Antibody Fv substitutions against 6-O-methylguanine-DNA methyltransferase

The surface our Fv covers on this Debaryomycetaceae 6-O-methylguanine-DNA methyltransferase takes in the N-terminus, the first helix, a polar loop and the helical stretch beyond it. All the structures and binding effects we discuss are computed, and none is measured.

Target: MKITDESKVFYHSVYALIGKIPYGKVTSYGHIAYLLNRPQNSRLVGSSLKHLKFIAESLNREANPEDIIEPESVPWWRVISSAGKISPRGNSDNESRQARFLREEGVEVSNAYRIDLEKYGWFPDEVDF

Starting design: VH: EVQLVQSGAEVKKPGSSVKVSCKASGYSIDIYALSWVRQAPGQGLEWMGEIIPMFGDAYYAQKFQGRVTITADESTSTAYMELSSLRSEDTAVYYCARDGLLMDFGLAYWGQGTLVTVSS VL: NFMLTQPHSVSESPGKTVTISCTRSSGSIERSYVQWYQQRPGSAPTTVIYRNNERPSGVPDRFSGSIDSSSNSASLTISGLKTEDEADYYCQSWDDIDEVEVFGGGTKLTVL

Predicted starting complex, target first:
């Protein structure tokens, strides 16, 4: 599967923006999409995270050194649904891993995989470059 | 330059299934969400669901959950919508439509539509 | 998910101005962009306004869109009406909670 040049711009933008989410905070797929000026593409944001390893390998194949994406450095676990819930957009192992990563950052995650967005949410109107 | 070309009109009996195709050209069908929207005669537009074709991730409106299957074949740049257990109220024009991603928002590009008539 | 309510029909004479409303039933109209589609009989819809008030290339500047937060609505305004503007018009917006596309019920524009 080959990623188009247009898709490359989108993915790089998603991962760069996710990298700005503060430690111990969460945001939603919809808010990432909003900050990218594509409020109706929250599912593409989710897909970008679900397939992070594959997409990063594809992007890195011809990337300049400064544009290399290291999957381990992208804090994908800080992105949840707008309802404050860990999304089932992957297998169940990914859901439990996300909860563990968030709890390690001090985020309270319930047994139903819910997070208090008033306490832990990060929803800026815009992001400084 | 973006074009979505759909398969031809179909006449179906109640209880059967229909599978409508949507062939994309002028872009790769990788990450752009592709929606299916239908329009019954004299009625408005109704969103049925979407697919992110690169990964095959499909999502459906609640009304159609369990009856609709949306798939894509990246090797042929073609998406498909299959609707089962057809009833007369499923008589409609079925459109595929693509998200406008970088340039436009909403459903920027539409196929020509496929009339599906369900009659006995 | 929310509903988008449009008048069933509007009519006006050539050269005049018409405004088509689109009212969101719950949640703020400002949460997602509003698009407007034109559909002539027998044809697929085409975009005339996106991102609340922007025109695609080839759409005349007599088409304009706006948002009114106080009435929780969007409007499509067509000035200098021409007979070719006779069509059905649909507003559309994204439901960011239920993650679905929501269409208005459509408005039939008749140009007398």
């Amino acid at each position: 599967m080959k990623i188009t040049d247009e898709s490359k711009v989108f993915y790089h933008s998603v991962y760069a923006l996710i990298g700005k989410i503060p430690y111990g905070k969460v945001t939603s797929y919809g808010h990432i999409a909003y900050l990218l000026n594509r409020p109706q593409n929250s599912r593409l944001v989710g897909s970008s995270l679900k397939h992070l390893k594959f997409i990063a390998e594809s992007l890195n194949r011809e990337a300049n050194p400064e544009d290399i994406i290291e999957p381990e450095s992208v804090p994908w676990w800080r992105v949840i649904s707008s309802a404050g819930k860990i999304s089932p957009r992957g297998n169940s192992d990914n859901e439990s891993r996300q909860a563990r990563f968030l709890r390690e950052e001090g985020v309270e995650v319930s047994n139903a995989y819910r997070i208090d967005l008033e306490k832990y949410g990060w929803f800026p109107d815009e992001v400084d470059f | 330059e973006v074009q979505l070309v759909q398969s031809g009109a179909e006449v179906k009996k109640p209880g059967s299934s229909v599978k409508v195709s949507c062939k994309a050209s002028g872009y790769s069908i990788d990450i752009y969400a592709l929606s299916w929207v239908r329009q019954a005669p004299g009625q408005g537009l109704e969103w049925m669901g979407e697919i992110i074709p690169m990964f095959g991730d499909a999502y459906y409106a609640q009304k159609f959950q369990g009856r609709v299957t949306i798939t894509a074949d990246e090797s042929t740049s073609t998406a498909y919508m299959e609707l089962s257990s057809l009833r007369s109220e499923d008589t409609a024009v079925y459109y595929c439509a693509r998200d406008g991603l970088l340039m436009d928002f909403g459903l920027a590009y539409w196929g020509q539509g496929t009339l599906v008539t369900v009659s006995s | 998910n929310f509903m988008l309510t449009q008048p069933h029909s509007v009519s006006e004479s050539p050269g005049k101005t018409v405004t088509i409303s689109c009212t969101r039933s719950s949640g703020s109209i400002e949460r997602s962009y509003v698009q407007w589609y034109q559909q002539r009989p027998g044809s697929a819809p085409t975009t005339v306004i996106y991102r609340n008030n922007e025109r695609p290339s080839g759409v005349p500047d007599r088409f304009s869109g706006s948002i009114d937060s106080s009435s929780n609505s969007a409007s499509l305004t067509i000035s200098g009406l021409k007979t070719e503007d006779e069509a059905d018009y649909y507003c559309q917006s994204w439901d960011d909670i239920d993650e679905v596309e929501v269409f208005g019920g459509g408005t039939k524009l008749t140009v007398l």

Numbering is sequential along each chain. Binder residues carry VH or VL, and unmarked residues are the target's. Each mutant is built on and compared with the working design, the best so far.

Can you tell me whether VH p.Leu101Gly loses or gains affinity relative to the start?

Prediction: It gains affinity. The CDR-H3 leucine rests against Glu6, while glycine makes no steady contact. VH Leu102 now reaches Phe10, though VH Tyr32 stops leaning on Glu6. Glycine may let the loop settle its neighbour against the helix. This becomes the working design.

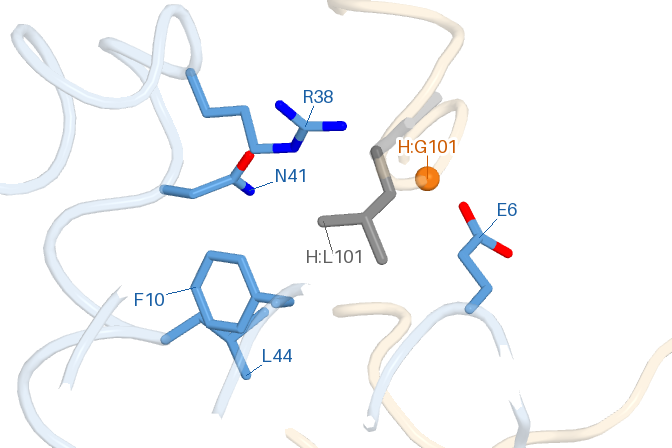
VH p.Leu101Gly is shown with the old side chain gray, the new residue orange and target residues, including Glu6 and Phe10, blue. Only one of the repeated predictions is pictured each time, with dashes for its possible hydrogen bonds; some don't hold up in repeat predictions, and the text doesn't count them.

Does VH p.Asp57Phe / VL p.Tyr33Thr damage binding?

Prediction: It does; binding suffers greatly. In CDR-H2, VH Asp57 pairs with Lys50 and hydrogen-bonds to Ser47 and His51. In CDR-L1, VL Tyr33 engages Asn37 and Pro39. The mutant cannot be placed reliably, so its contacts are unknown, although phenylalanine cannot form a salt bridge.

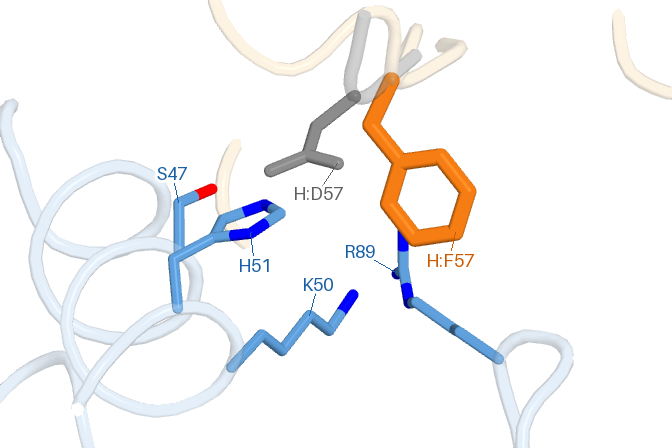
VH p.Asp57Phe is shown with Ser47, Lys50 and His51.

VH p.Gly106Gln / VL p.Asp98Tyr and the working design bind about equally: true or false?

Prediction: False; the mutant binds far worse. The backbone hydrogen bond from VH Gly106 in CDR-H3 to Gln40 disappears, and VH Leu102 leaves Arg38. VL position 98 only grazes Arg43 either way. Glutamine may distort CDR-H3, but neither substitution is tested alone.

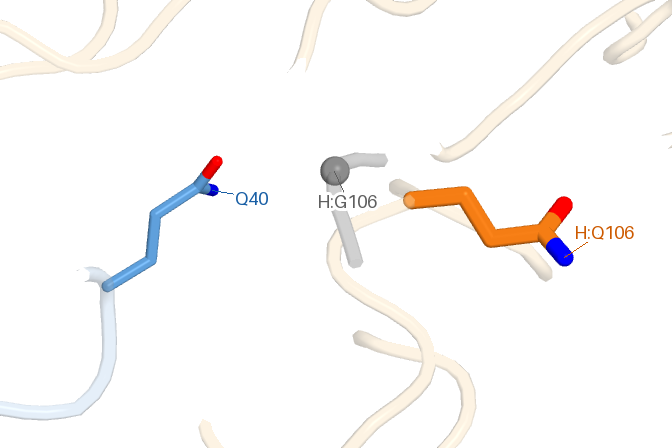
VH p.Gly106Gln is shown with Gln40.

Does VH p.Asp30Ser lose or gain affinity?

Prediction: It loses a great deal. This CDR-H1 aspartate hydrogen-bonds to the Thr4 backbone and the Thr4 and Ser7 side chains, whereas serine holds no steady contact. A carboxylate probably suits these donors at the start of a helix better than a neutral group does.

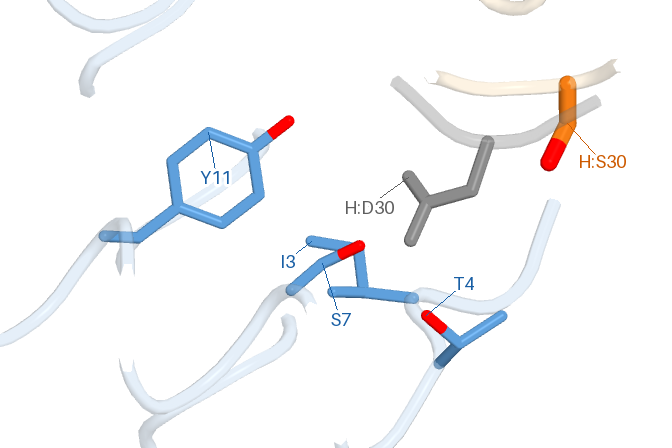
VH p.Asp30Ser is shown with Thr4 and Ser7.

Would you expect VH p.Phe55Tyr / VL p.Arg51Phe to damage binding?

Prediction: It does, severely. VH Phe55 in CDR-H2 lies against His51, Phe54 and Ile55. In the mutant the Fv shifts, the tyrosine meets Trp76, and VL position 51 loses its faint touch on Asn37. The added hydroxyl may be unwelcome in the largely nonpolar patch.

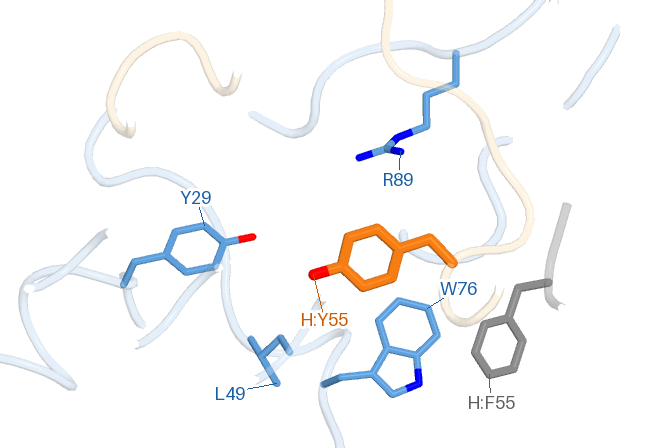
VH p.Phe55Tyr is shown with Tyr29 and Trp76, the old binder laid onto the new pose.

VH p.Asp30Asn / VH p.Phe105Thr leaves binding about the same: true or false?

Prediction: False; the mutant binds far worse. It replaces both the carboxylate facing Thr4 and Ser7 and the CDR-H3 ring covering Asn37, Arg38 and Gln40. No trustworthy pose emerges, so contacts cannot apportion the loss.

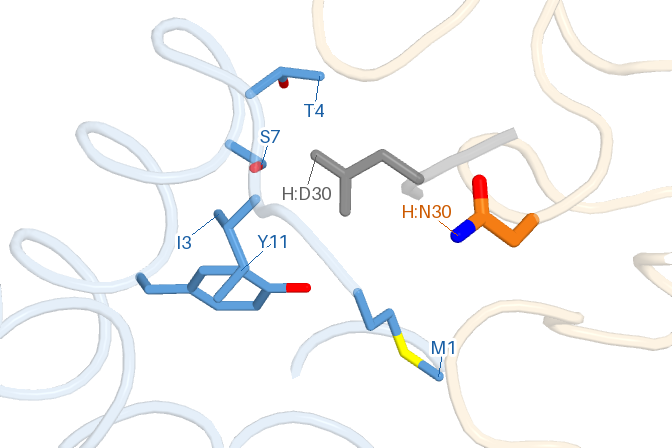
VH p.Asp30Asn is shown with Thr4 and Ser7, the mutant laid onto the earlier design's pose.

Can you say whether VH p.Ala33Lys / VH p.Phe105Thr loses or gains affinity?

Prediction: It gains affinity. The CDR-H1 alanine has no steady contact, but lysine is long enough to hydrogen-bond to the Gln40 backbone. Threonine gives up the ring's packing and just brushes Gln40. The new bond may outweigh that loss, though neither substitution is isolated. Both enter the working design.

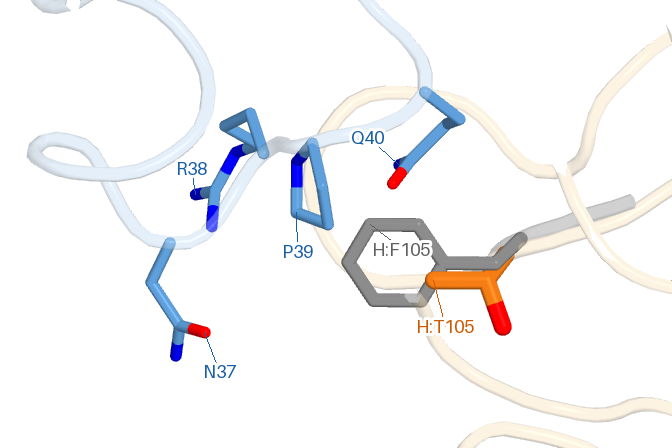
VH p.Phe105Thr is shown with Asn37, Arg38 and Gln40.

Does VH p.Glu50Trp / VL p.Tyr33Thr harm binding?

Prediction: It does; binding suffers greatly. Tryptophan in CDR-H2 presses against Arg43, which glutamate only skims, and VH Lys33 gains a bond to Asn41. VL position 33 trades Asn37 and Pro39 for a hydrogen bond to Gln40. The new contacts apparently cannot repay the loss of the tyrosine ring, the negative charge, or both.

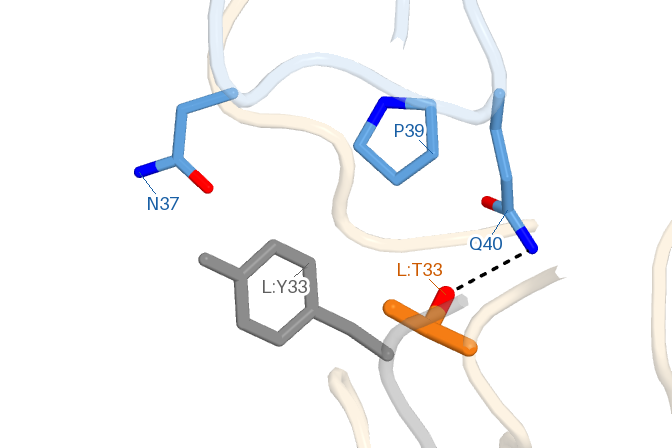
VL p.Tyr33Thr is shown with Asn37, Pro39 and Gln40.

On the present working design, VH p.Asp30Ser makes little difference: true or false?

Prediction: False; the mutant binds far worse. Hydrogen bonds to Thr4 and Ser7 and packing against Ile3 dwindle to a glancing contact with Thr4. The substitutions adopted meanwhile do not seem to make the aspartate dispensable.

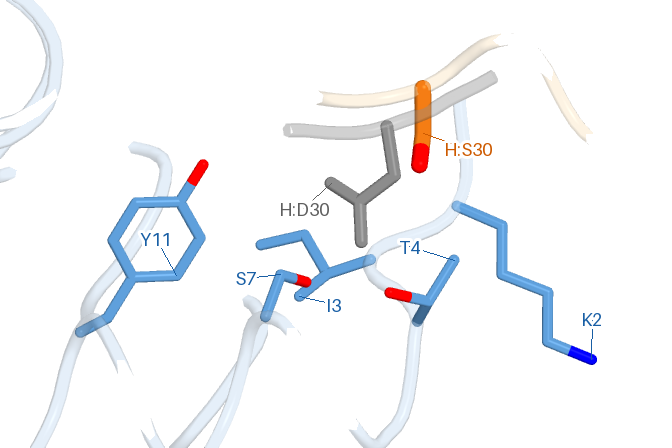
VH p.Asp30Ser is shown with Ile3, Thr4 and Ser7.

Is affinity lost or gained with VH p.Asp30Asn / VL p.Ile97Arg?

Prediction: Much is lost. Asparagine abandons Thr4 and Ser7 and merely brushes Met1 and Lys2, while VL position 97 in CDR-L3 keeps its backbone bond to Ser82. Since asparagine is about the size of aspartate, the missing charge is a plausible cause.

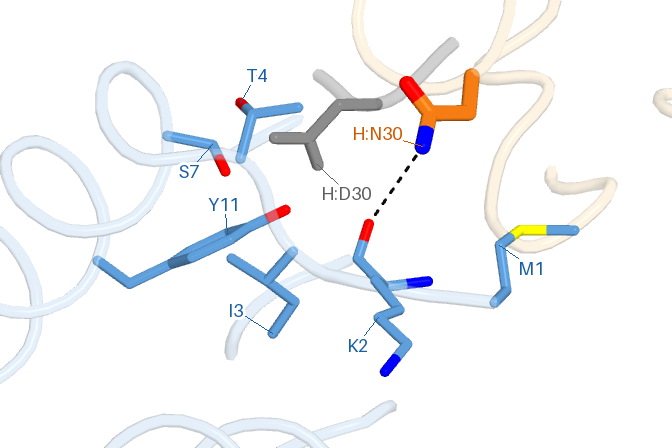
VH p.Asp30Asn is shown with Met1, Lys2, Thr4 and Ser7.

Does VH p.Ile31Phe damage binding?

Prediction: It does; binding suffers. This CDR-H1 isoleucine fits among Ser7, Tyr11 and Leu44. Phenylalanine only grazes Thr4, and neighbouring VH Asp30 loses its hold on that threonine. The ring is probably too bulky for the space.

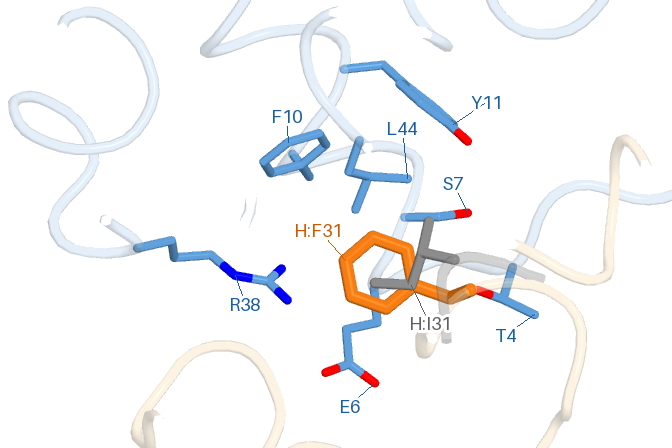
VH p.Ile31Phe is shown with Thr4, Ser7, Tyr11 and Leu44.

VH p.Asp30Asn / VH p.Gly101Pro binds about as well as the working design: true or false?

Prediction: False; it binds worse. Asparagine again drops the bonds to Thr4 and Ser7. Proline, like glycine, has no steady contact, but may reshape CDR-H3: VH Leu102 leaves Glu6, Phe10 and Arg38, while VH Asp99 and VH Met103 gain bonds to Asn41.

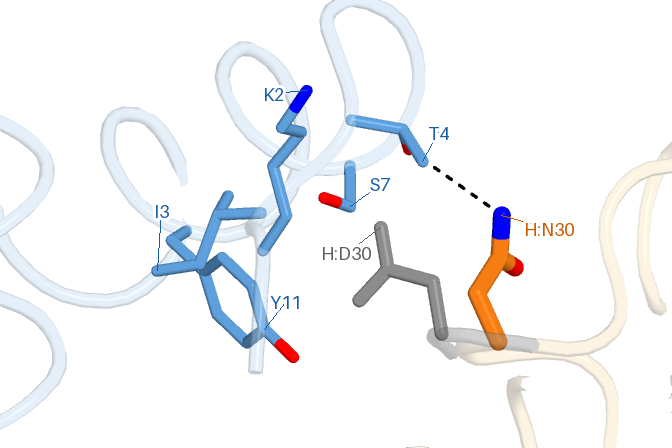
VH p.Asp30Asn is shown with Ile3, Thr4 and Ser7.

Would VH p.Asp30Tyr / VH p.Phe55Trp lose or gain affinity?

Prediction: It loses heavily. Tyrosine keeps none of the aspartate's contacts, while tryptophan stays against His51 and Ile55, exchanging Ser47 for Phe54. That points toward VH position 30, without showing that the larger ring is harmless.

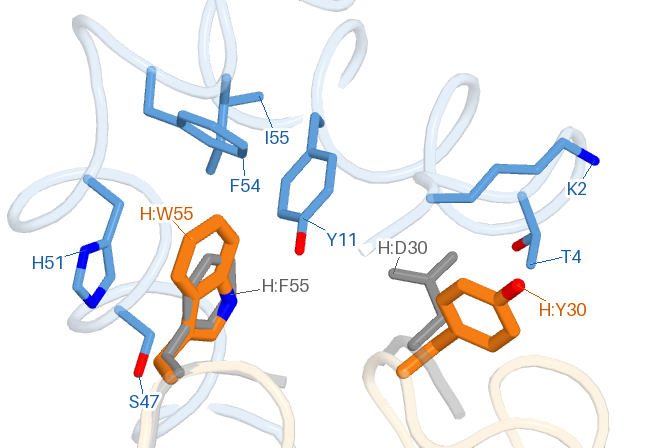
VH p.Asp30Tyr / VH p.Phe55Trp is shown with Thr4, His51, Phe54 and Ile55.

Is binding damaged by VL p.Trp94Tyr / VL p.Ile97Arg?

Prediction: It isn't; binding improves. In CDR-L3, tryptophan bonds to the Pro39 backbone and lies against Gln40 and Arg43. Tyrosine covers Pro39 and Gln40 and hydrogen-bonds to Ser42. Arginine keeps the backbone bond to Ser82 and adds packing there. Other VL residues gain contacts with Gly30, Pro39 and Ser42, suggesting that the pair seats the light chain more closely. Both enter the working design.

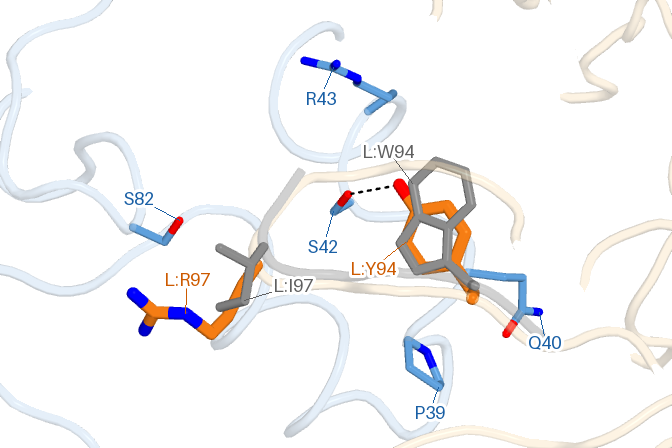
VL p.Trp94Tyr / VL p.Ile97Arg is shown with Pro39, Gln40, Ser42 and Ser82.

VH p.Asp30Ser / VH p.Asp57Leu and the working design bind about equally: true or false?

Prediction: False; the mutant binds far worse. Serine lets go of Thr4 and Ser7. Leucine touches Ser47 but forfeits the Lys50 salt bridge and the hydrogen bonds to Ser47 and His51. Because the serine alone is so costly in earlier mutants, leucine's share is uncertain.

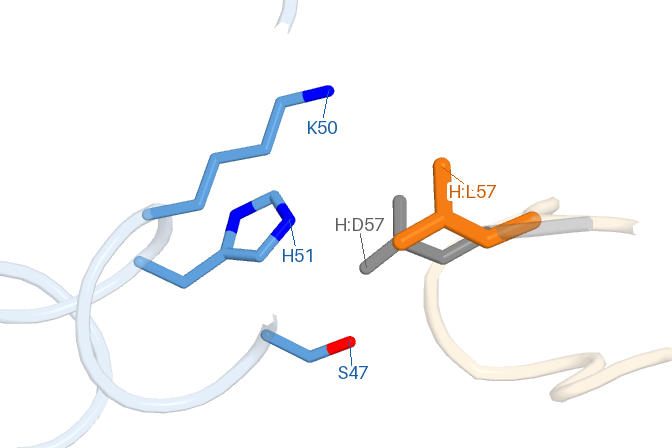
VH p.Asp57Leu is shown with Ser47, Lys50 and His51.

Can you tell me whether VH p.Met54Glu loses or gains affinity?

Prediction: It loses affinity. The CDR-H2 methionine lies along Met1, Lys2 and Ile3. Glutamate instead bonds to Ser7, Tyr11 and the Thr4 backbone, while VH Asp30 loses its bonds to the Thr4 and Ser7 side chains. The carboxylates appear to compete for one site.

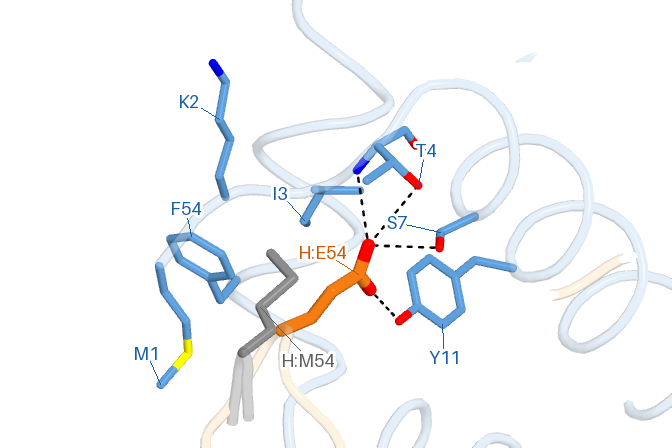
VH p.Met54Glu is shown with Met1, Ile3, Thr4, Ser7 and Tyr11.

Does VL p.Arg31His / VL p.Ser32Phe damage binding?

Prediction: It does; binding suffers. In CDR-L1, arginine bonds to His31 and leans on Tyr34, and serine sits against Pro39. Both replacements only skim Pro39. Despite a new salt bridge from VH Glu50 to Arg43, packing is lost along the target's loop, perhaps because histidine lacks reach or phenylalanine lacks room.

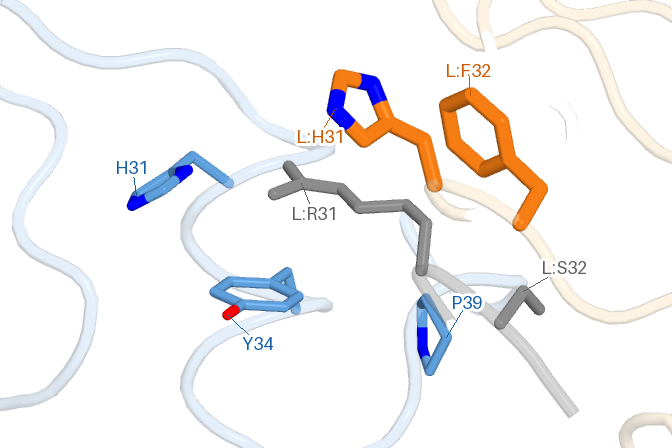
VL p.Arg31His / VL p.Ser32Phe is shown with His31, Tyr34 and Pro39.

The best design overall carries VH p.Ala33Lys / VH p.Leu101Gly / VH p.Phe105Thr / VL p.Trp94Tyr / VL p.Ile97Arg. It is predicted to bind far better than the start, with a confidently modelled interface.

Final design: VH: EVQLVQSGAEVKKPGSSVKVSCKASGYSIDIYKLSWVRQAPGQGLEWMGEIIPMFGDAYYAQKFQGRVTITADESTSTAYMELSSLRSEDTAVYYCARDGGLMDTGLAYWGQGTLVTVSS VL: NFMLTQPHSVSESPGKTVTISCTRSSGSIERSYVQWYQQRPGSAPTTVIYRNNERPSGVPDRFSGSIDSSSNSASLTISGLKTEDEADYYCQSYDDRDEVEVFGGGTKLTVL

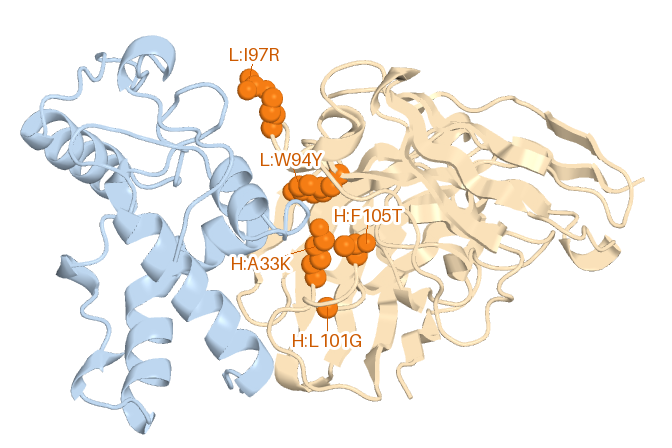
The final complex shows the target in pale blue and the binder in pale orange, with side chains that differ from the start as orange spheres.

So what does this target want from a binder? Near its N-terminus, the predictions favor aspartate at VH 30 for Thr4 and Ser7, a compact branched hydrophobe at VH 31, and nonpolar methionine at VH 54. They also favor glycine at VH 101, beside the leucine that reaches Phe10. Single substitutions support each of these.

The remaining preferences rest on paired substitutions and are less certain. Along the later helical stretch, the predictions favor phenylalanine at VH 55 and aspartate at VH 57, facing Lys50. Around the polar loop, they favor lysine at VH 33 together with threonine at VH 105, glycine at VH 106, tyrosines at VL 33 and VL 94, and a small residue at VL 32. Arginines at VL 31 and VL 97 extend the footprint to Tyr34 and Ser82.

The predictions argue against removing the VH 30 carboxylate, placing a rival acid beside it, or putting a ring at VH 31. New contacts that displace established ones are often a poor trade here.